Editing a minibinder against UspA

The target was the universal stress protein UspA from Micrococcaceae: MAIILAAADSPAGHAARDFAVQEARRRDTDLVVFPVDGSEPDAAAFDYQRVSFERAAARSRDAVGDLVDLTNREDVEAVVVGVRRRSPAGKIFLGSSAQQIILESAVPVISVKPAPGH

The starting design was a minibinder of 65 residues: DITVNREYSDEEIEELLIEVFNSIPEGETAVLSLIEENGTRKTLLIRKVDGVIIVTLIGEKPVNQ

Predicted starting complex, target first:
Amino acid sequence: MAIILAAADSPAGHAARDFAVQEARRRDTDLVVFPVDGSEPDAAAFDYQRVSFERAAARSRDAVGDLVDLTNREDVEAVVVGVRRRSPAGKIFLGSSAQQIILESAVPVISVKPAPGH
Amino acid sequence: DITVNREYSDEEIEELLIEVFNSIPEGETAVLSLIEENGTRKTLLIRKVDGVIIVTLIGEKPVNQ
């Protein structure tokens, strides 16, 4: 069994990463790290033995679409994605990646926000 | 629970999701039924558990078929 992390190099993405490692350990599953923002994940940030790294196909123009397709794999239980909220007066950014994952994933989407205080 | 009966743009959907995420109490569940611009009705089950929001797509259906 596996869970997918929609990996991004941002505070929300780092909160999602930390949650996904804890959740994979709790579930005793593989963790598939899949970047959605063109970043390269840092293997040293993952304190977990059952981590693998996958990415969009070289010819793909849609990394998020490739991730959504991966959710159809029979061993995938969930996707973890980071979301951000700013103050009521500030601009809130959910992001097209998070929205597409939520609307199209074949499995539950776990939406994680960064800890208070940024 | 929220059901909408017209097509929503990506921006309108984003705003609706943000509103639900901000308002849902810990341990509660909401059902959100919306229509994307392509004419597909999607139904989402949204639950807040231990401070994280879990969203499950539980229905997907073209509105004219």

The site on UspA combined a loop carrying I92, F93 and L94, a helix carrying Q99, I102 and L103, and a strand running from V109 to V112, with F19 nearby. The binder's first helix laid E14, L17 and I18 against the loop and F21 against target I102. From its third strand, K42 reached target L103, while its fourth strand paired with the target's strand through backbone hydrogen bonds at I53 and V55.

All structures here were predicted, and every effect on binding was computed from those models rather than measured. Each round began from the working design, the best variant up to that point.

1. V55A, in the binder's fourth strand, was expected to make little difference. Valine had rested against target I102, and alanine gave up that contact while keeping the backbone hydrogen bond to target V109. Binder L44 now leaned on I102, which may have made up for the loss. The starting sequence remained the working design.

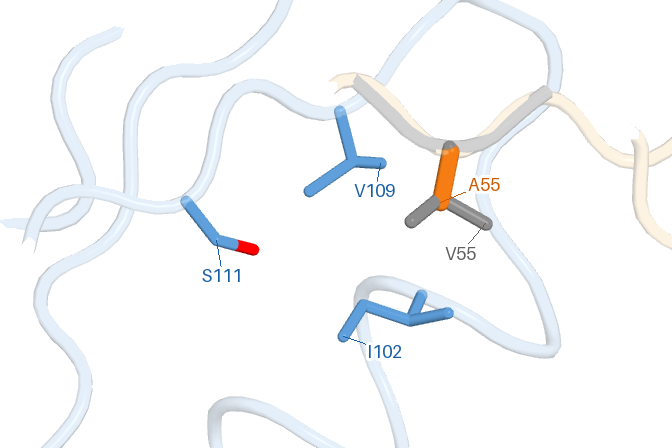
V55A beside target I102, V109 and S111, with the old side chain in gray, the new one in orange and the target's residues in blue. Here and below, any dashes link polar atoms that lie close in one sampled model; the description keeps to bonds found in a majority of the models.

2. L44I and V52I together were expected to hurt, and were dropped. Binder L44 had grazed target I102 and L103, whereas isoleucine grazed only L103. At position 52, isoleucine kept valine's contact with target F19 but lost target I110. Both swaps preserved hydrophobic character, so shape was the likelier problem, though the cost could not be assigned to either one.

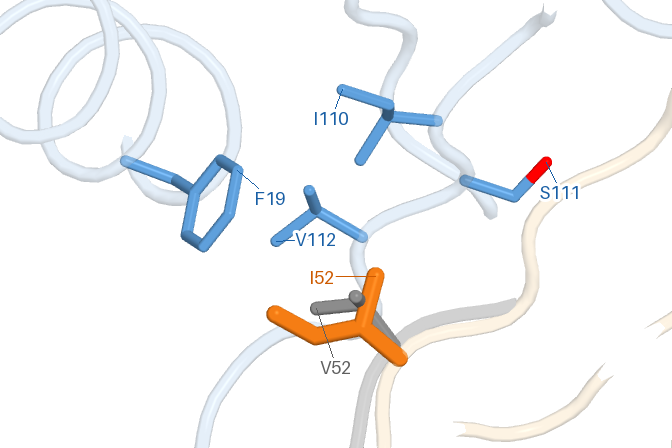
V52I near target F19, I110, S111 and V112.

3. Pairing S23K with K42A was expected to hurt badly. Binder position 23 had no lasting contact with the target before or after. K42, however, had lain against target L103 and hydrogen-bonded to its backbone, and alanine could do neither. That loss was the more plausible cause, although the edits were not separated. Neither was kept.

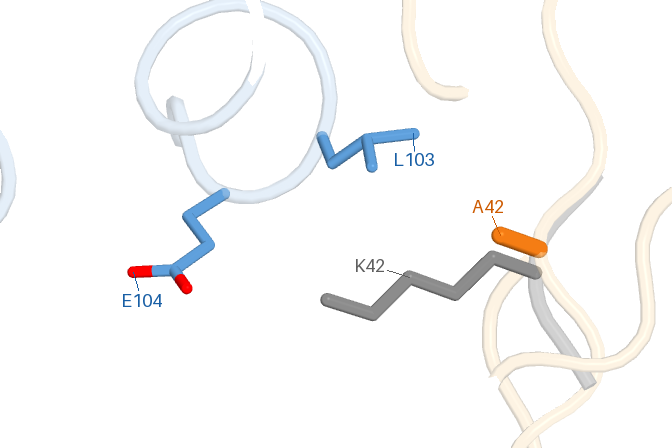
K42A with target L103 and E104.

4. E14R, in the first helix, was expected to help, and it entered the working design. Glutamate had simply rested on target L94. Arginine kept that contact, added a hydrogen bond to the L94 backbone, and both touched and hydrogen-bonded to target Q99. Its long side chain ends in hydrogen bond donors, which glutamate lacks, and these probably suited the polar groups beside the hydrophobic loop.

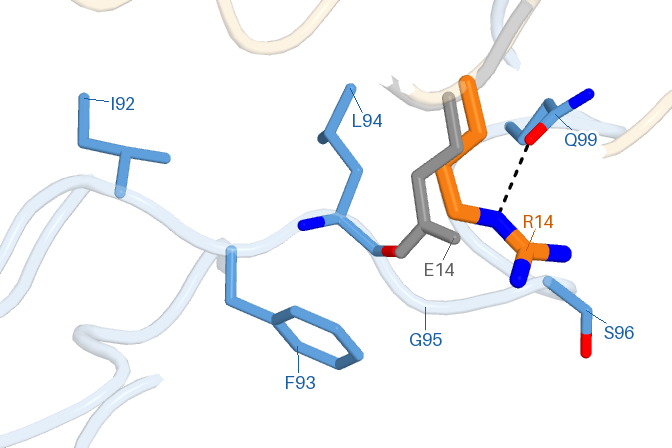
E14R facing target residues I92 to S96 and Q99.

5. With R14N and T56I, binding was expected to stay about the same. Asparagine lost arginine's packing but still hydrogen-bonded to target Q99 and the backbone of target L94. Binder I56 settled onto target P108, which threonine had only brushed, and binder L17 gained contact with Q99. Gains and losses may have balanced, and the working design kept R14 and T56.

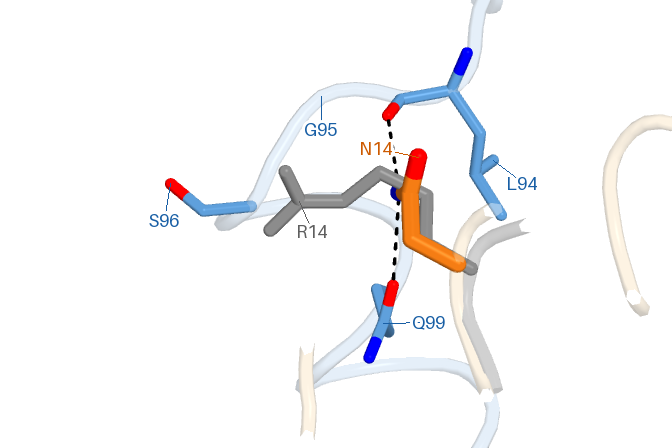
R14N next to target L94, G95, S96 and Q99.

6. V55L and L57E, both in the fourth strand, were expected to hurt a great deal and were discarded. Leucine kept valine's contact with target I102 and its backbone bond to target V109, while position 57 still only skimmed target L103 and S105. Binder F21 and T56 even gained contacts, with target S111 and P108 respectively. The contacts did not explain the drop; extra bulk at 55 or a new charge at 57 could have been responsible.

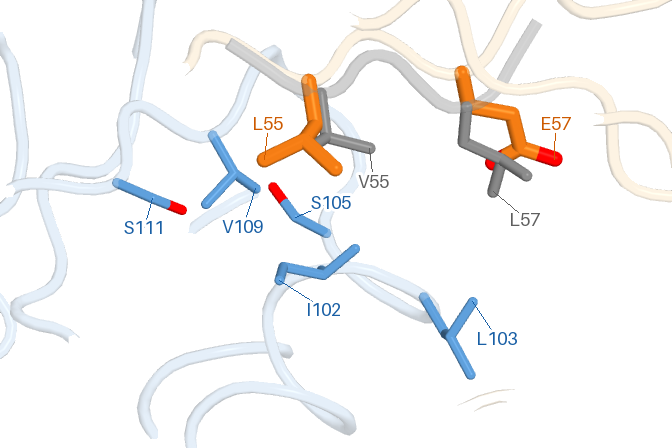
V55L and L57E with target I102, L103, S105, V109 and S111.

7. The combination of Y8L and V55A was expected to help, so both edits joined R14 in the working design. Position 8, in a binder loop, did not engage the target in either form. Alanine again held the backbone bond to target V109 as binder L44 took up the contact with target I102. Binder I13 eased off target L103, and R14 lost its bond to the target L94 backbone. Since V55A alone had been neutral, the gain may have depended on Y8L or on the presence of R14, but the contacts offered no clear reason.

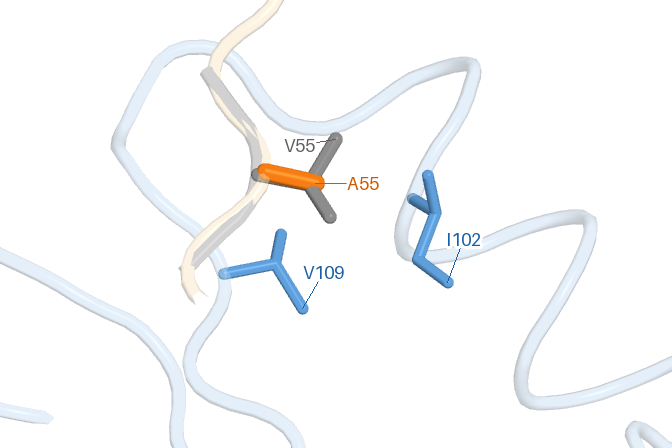
V55A alongside target I102 and V109.

8. I18W came with L57Y, and the pair was expected to hurt severely. Isoleucine had sat against target F93 and L94; tryptophan instead met target K91 and I92 and hydrogen-bonded to the I92 backbone. Tyrosine made only glancing contacts, much as leucine had. Binder R14 also lost its packing against target Q99, and F21 against target L94, suggesting that the added bulk disturbed the seating of the helix. Both edits were set aside.

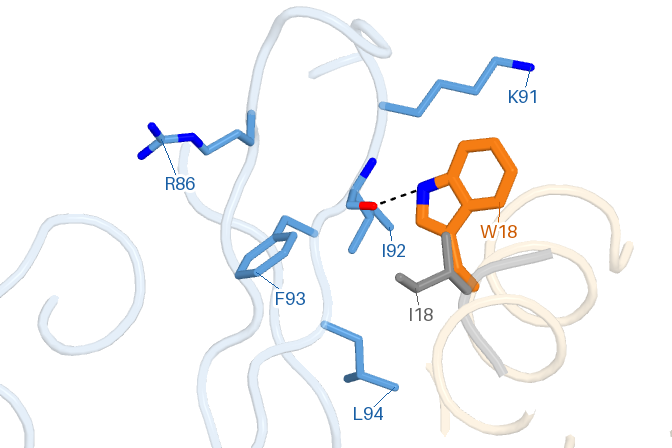
I18W near target R86 and the loop from K91 to L94.

9. I53V was expected neither to help nor to hurt. Both residues made the same backbone hydrogen bond with target S111, and neighboring binder I54 gained contact with target I110. Strand pairing uses main-chain atoms, which probably explains why a smaller, strand-friendly side chain was tolerated. The working design retained I53.

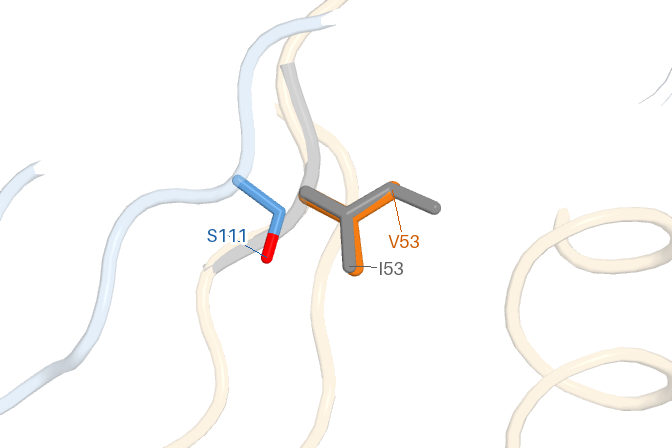
I53V opposite target S111.

10. Together, I13F and I54V were expected to hurt, and neither was carried forward. Phenylalanine pressed on target L103, which isoleucine had only brushed. Position 54 stayed in light contact with target P108, V109 and I110. Nothing in those contacts accounted for the setback, which might have arisen within the binder's own packing.

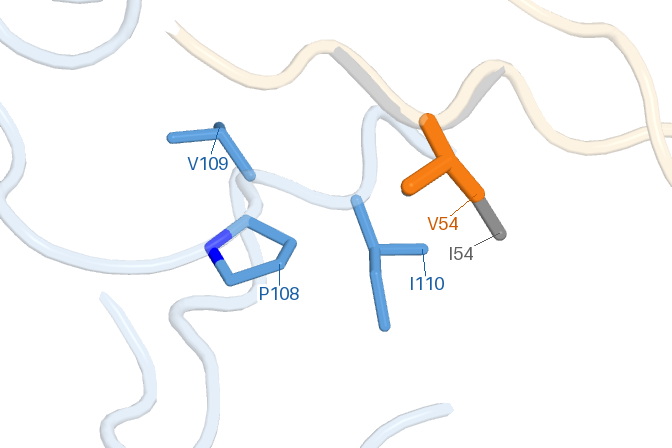
I54V with target P108, V109 and I110.

11. For I18E, little change in binding was expected. Glutamate preserved the contacts with target F93 and L94, and added a salt bridge to target R86 and a hydrogen bond to the L94 backbone. The cost of drawing a charged group out of water may have offset those new bonds. I18 stayed in place.

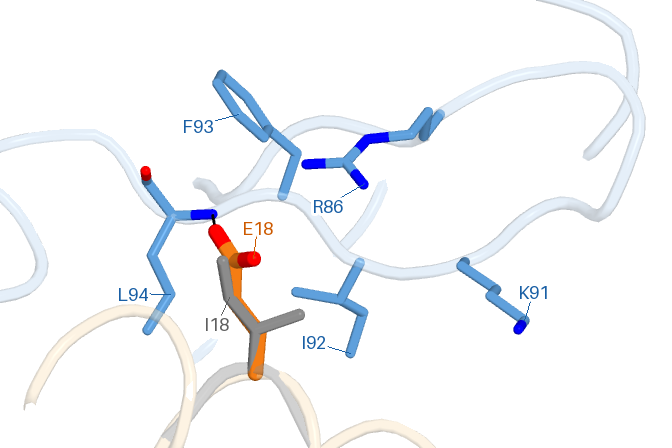
I18E beside target R86, F93 and L94.

12. R14E, a return to the starting residue, was expected to hurt. Arginine had lain against both target L94 and Q99, whereas glutamate reached only L94. This agreed with round 4 and suggested that engaging Q99 was a useful part of this position's role. The working design held on to R14.

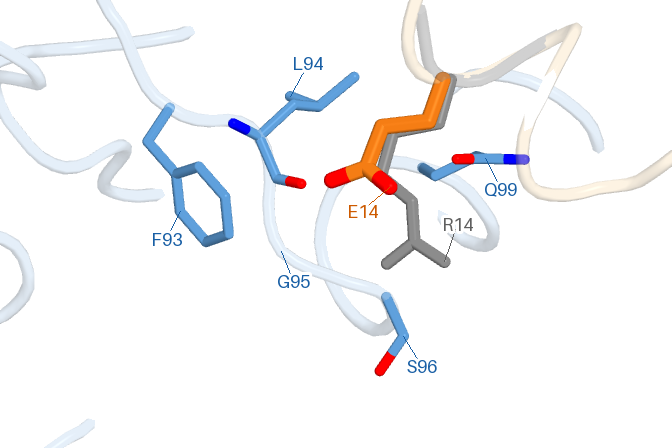
R14E with target residues F93 to S96 and Q99.

13. The edits I13Q and I18L were expected to hurt and were left out. Glutamine, like isoleucine, lay at the fringe of target Q99 and L103. Leucine added target I92 to the existing contacts with F93 and L94, and binder L17 gained target L103, so lost contacts were no explanation. A polar residue at 13 or a different branching pattern at 18 may have fitted less well.

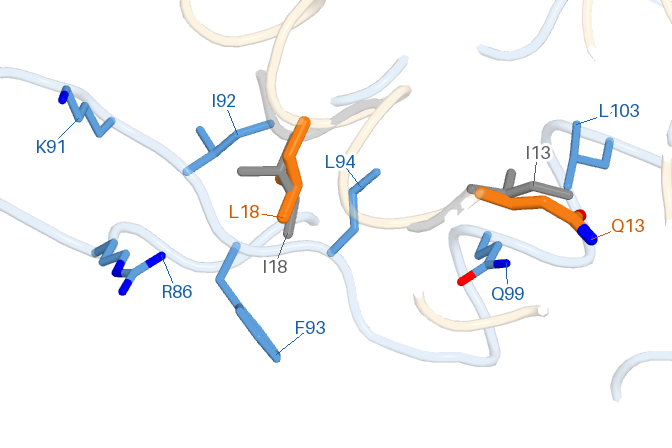
I18L and I13Q near target I92, F93, L94, Q99 and L103.

14. R14N plus I53Y was expected to leave binding much as it was. Asparagine again traded arginine's packing for hydrogen bonds to target Q99 and the target L94 backbone, and binder L17 again met Q99. Tyrosine kept the backbone bond to target S111 while adding packing against S111 and target I92. Asparagine thus looked like a workable substitute, though it was never tried alone. The working design did not change.

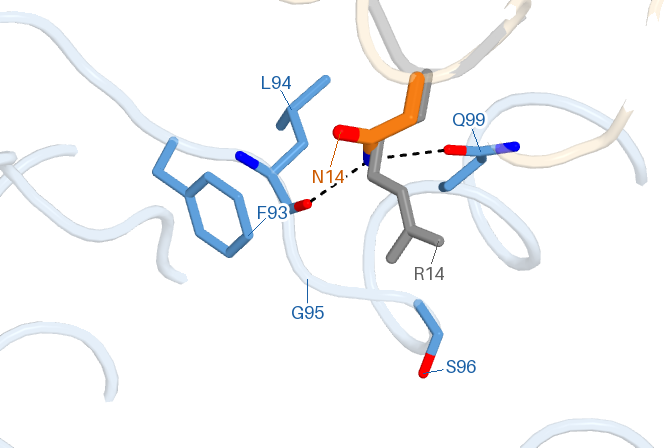
R14N facing target F93, L94, G95, S96 and Q99.

15. Combining K42I with A55L was expected to hurt considerably, and both were rejected. Isoleucine touched target L103 but could not supply lysine's hydrogen bond to its backbone. Leucine kept the strand pairing and reached target I102, while binder F21 left target L94 and I102 for S111. Either the missing bond or crowding of F21 could have contributed.

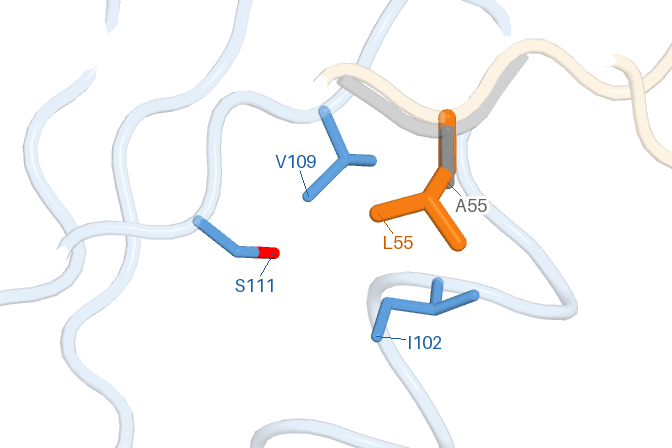
A55L beside target I102, V109 and S111.

16. A30I and K61R were expected to help, and both went into the working design. These positions, in the binder's second and fourth strands, had no consistent contact with the target before or after, so the interface gave no direct explanation. Isoleucine favors strands more than alanine does and might have steadied the fold, but neither edit was tested separately.

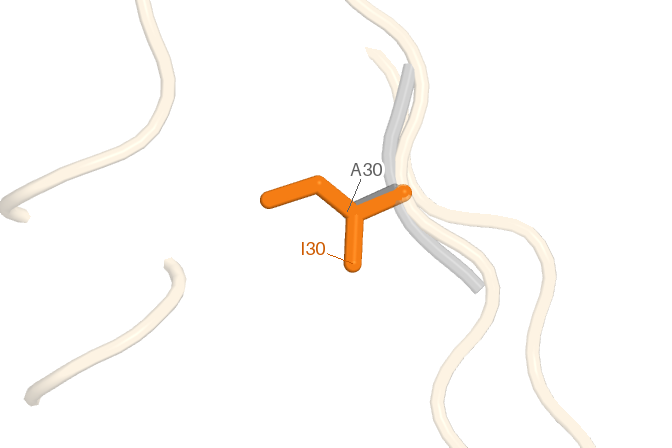
A30I, with no target residue close enough to be drawn.

17. From N38S and T40I, no real effect was expected. Position 38 lay in a binder loop and position 40 in the third strand, and neither the old nor the new residues held a contact with UspA. The pair was not adopted.

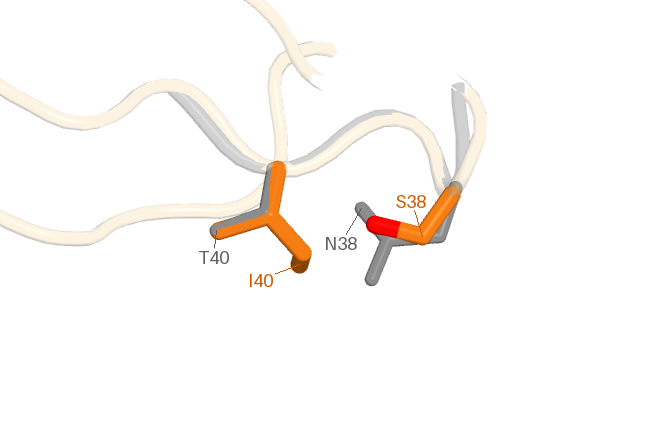
N38S and T40I, with no target residue near enough to appear.

18. E36T alongside A55L was expected to hurt, and the working design stayed as it was. Threonine lost glutamate's faint contact with target L103. Leucine kept the backbone bond to target V109 and reached target I102, and binder F21 again met target S111. Meanwhile, binder R14 lost packing against target S96 and Q99, and I18 against target F93. As in rounds 6 and 15, leucine at 55 may have nudged the neighboring helix, although it always came with another edit.

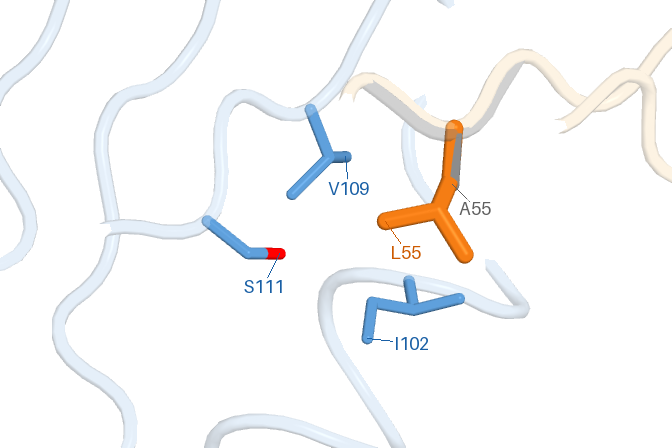
A55L with target I102, V109 and S111.

The best design overall was the one from round 16, carrying Y8L, E14R, A30I, V55A and K61R. It was predicted to bind far better than the start, and its interface was modelled with confidence.

Its sequence was: DITVNRELSDEEIRELLIEVFNSIPEGETIVLSLIEENGTRKTLLIRKVDGVIIATLIGERPVNQ

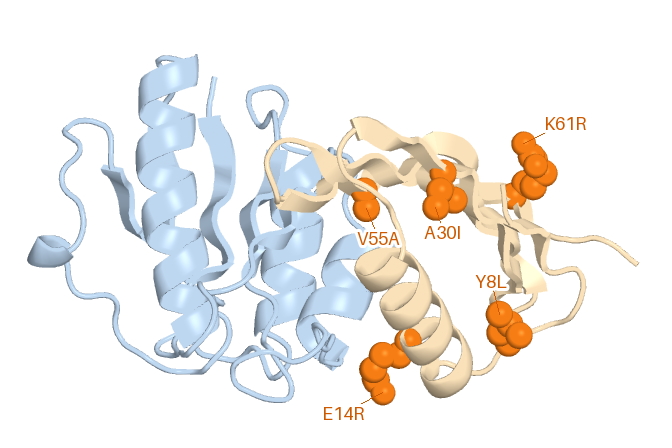
The whole final complex, with the target in pale blue, the binder in pale orange and the side chains that differ from the start as orange spheres.

So what did UspA want from a binder? The predictions favored a helix that covered the target's loop with hydrophobic side chains: L17, I18 and F21 all met target L94, and F21 also reached target I92 and I102. Polar contacts bordered this patch, with binder D10 hydrogen-bonding to target Q99 and N22 to the target I92 backbone. The clearest preference was at position 14, for a hydrogen bond donor able to engage Q99. Arginine beat glutamate in both direct comparisons, and asparagine held level in paired edits. Position 18 tolerated glutamate, though its salt bridge brought no predicted gain.

Along the target's strand, the predictions favored backbone pairing from binder positions 53 and 55, with valine at 52 against target F19 and I110. Position 53 accepted varied side chains, while 55 did best as alanine or valine, with L44 covering target I102 when alanine was present. Lysine at 42 supplied a hydrogen bond to the target L103 backbone, and both pairs that removed it fared much worse.

The predictions therefore argued against glutamate at 14 and, less certainly because the edits came in pairs, against losing K42, placing leucine at 55 or tryptophan at 18, and replacing I13 or L57. Extra contacts did not reliably improve predicted binding, and positions away from the interface, such as 8, 30 and 61, also deserved attention.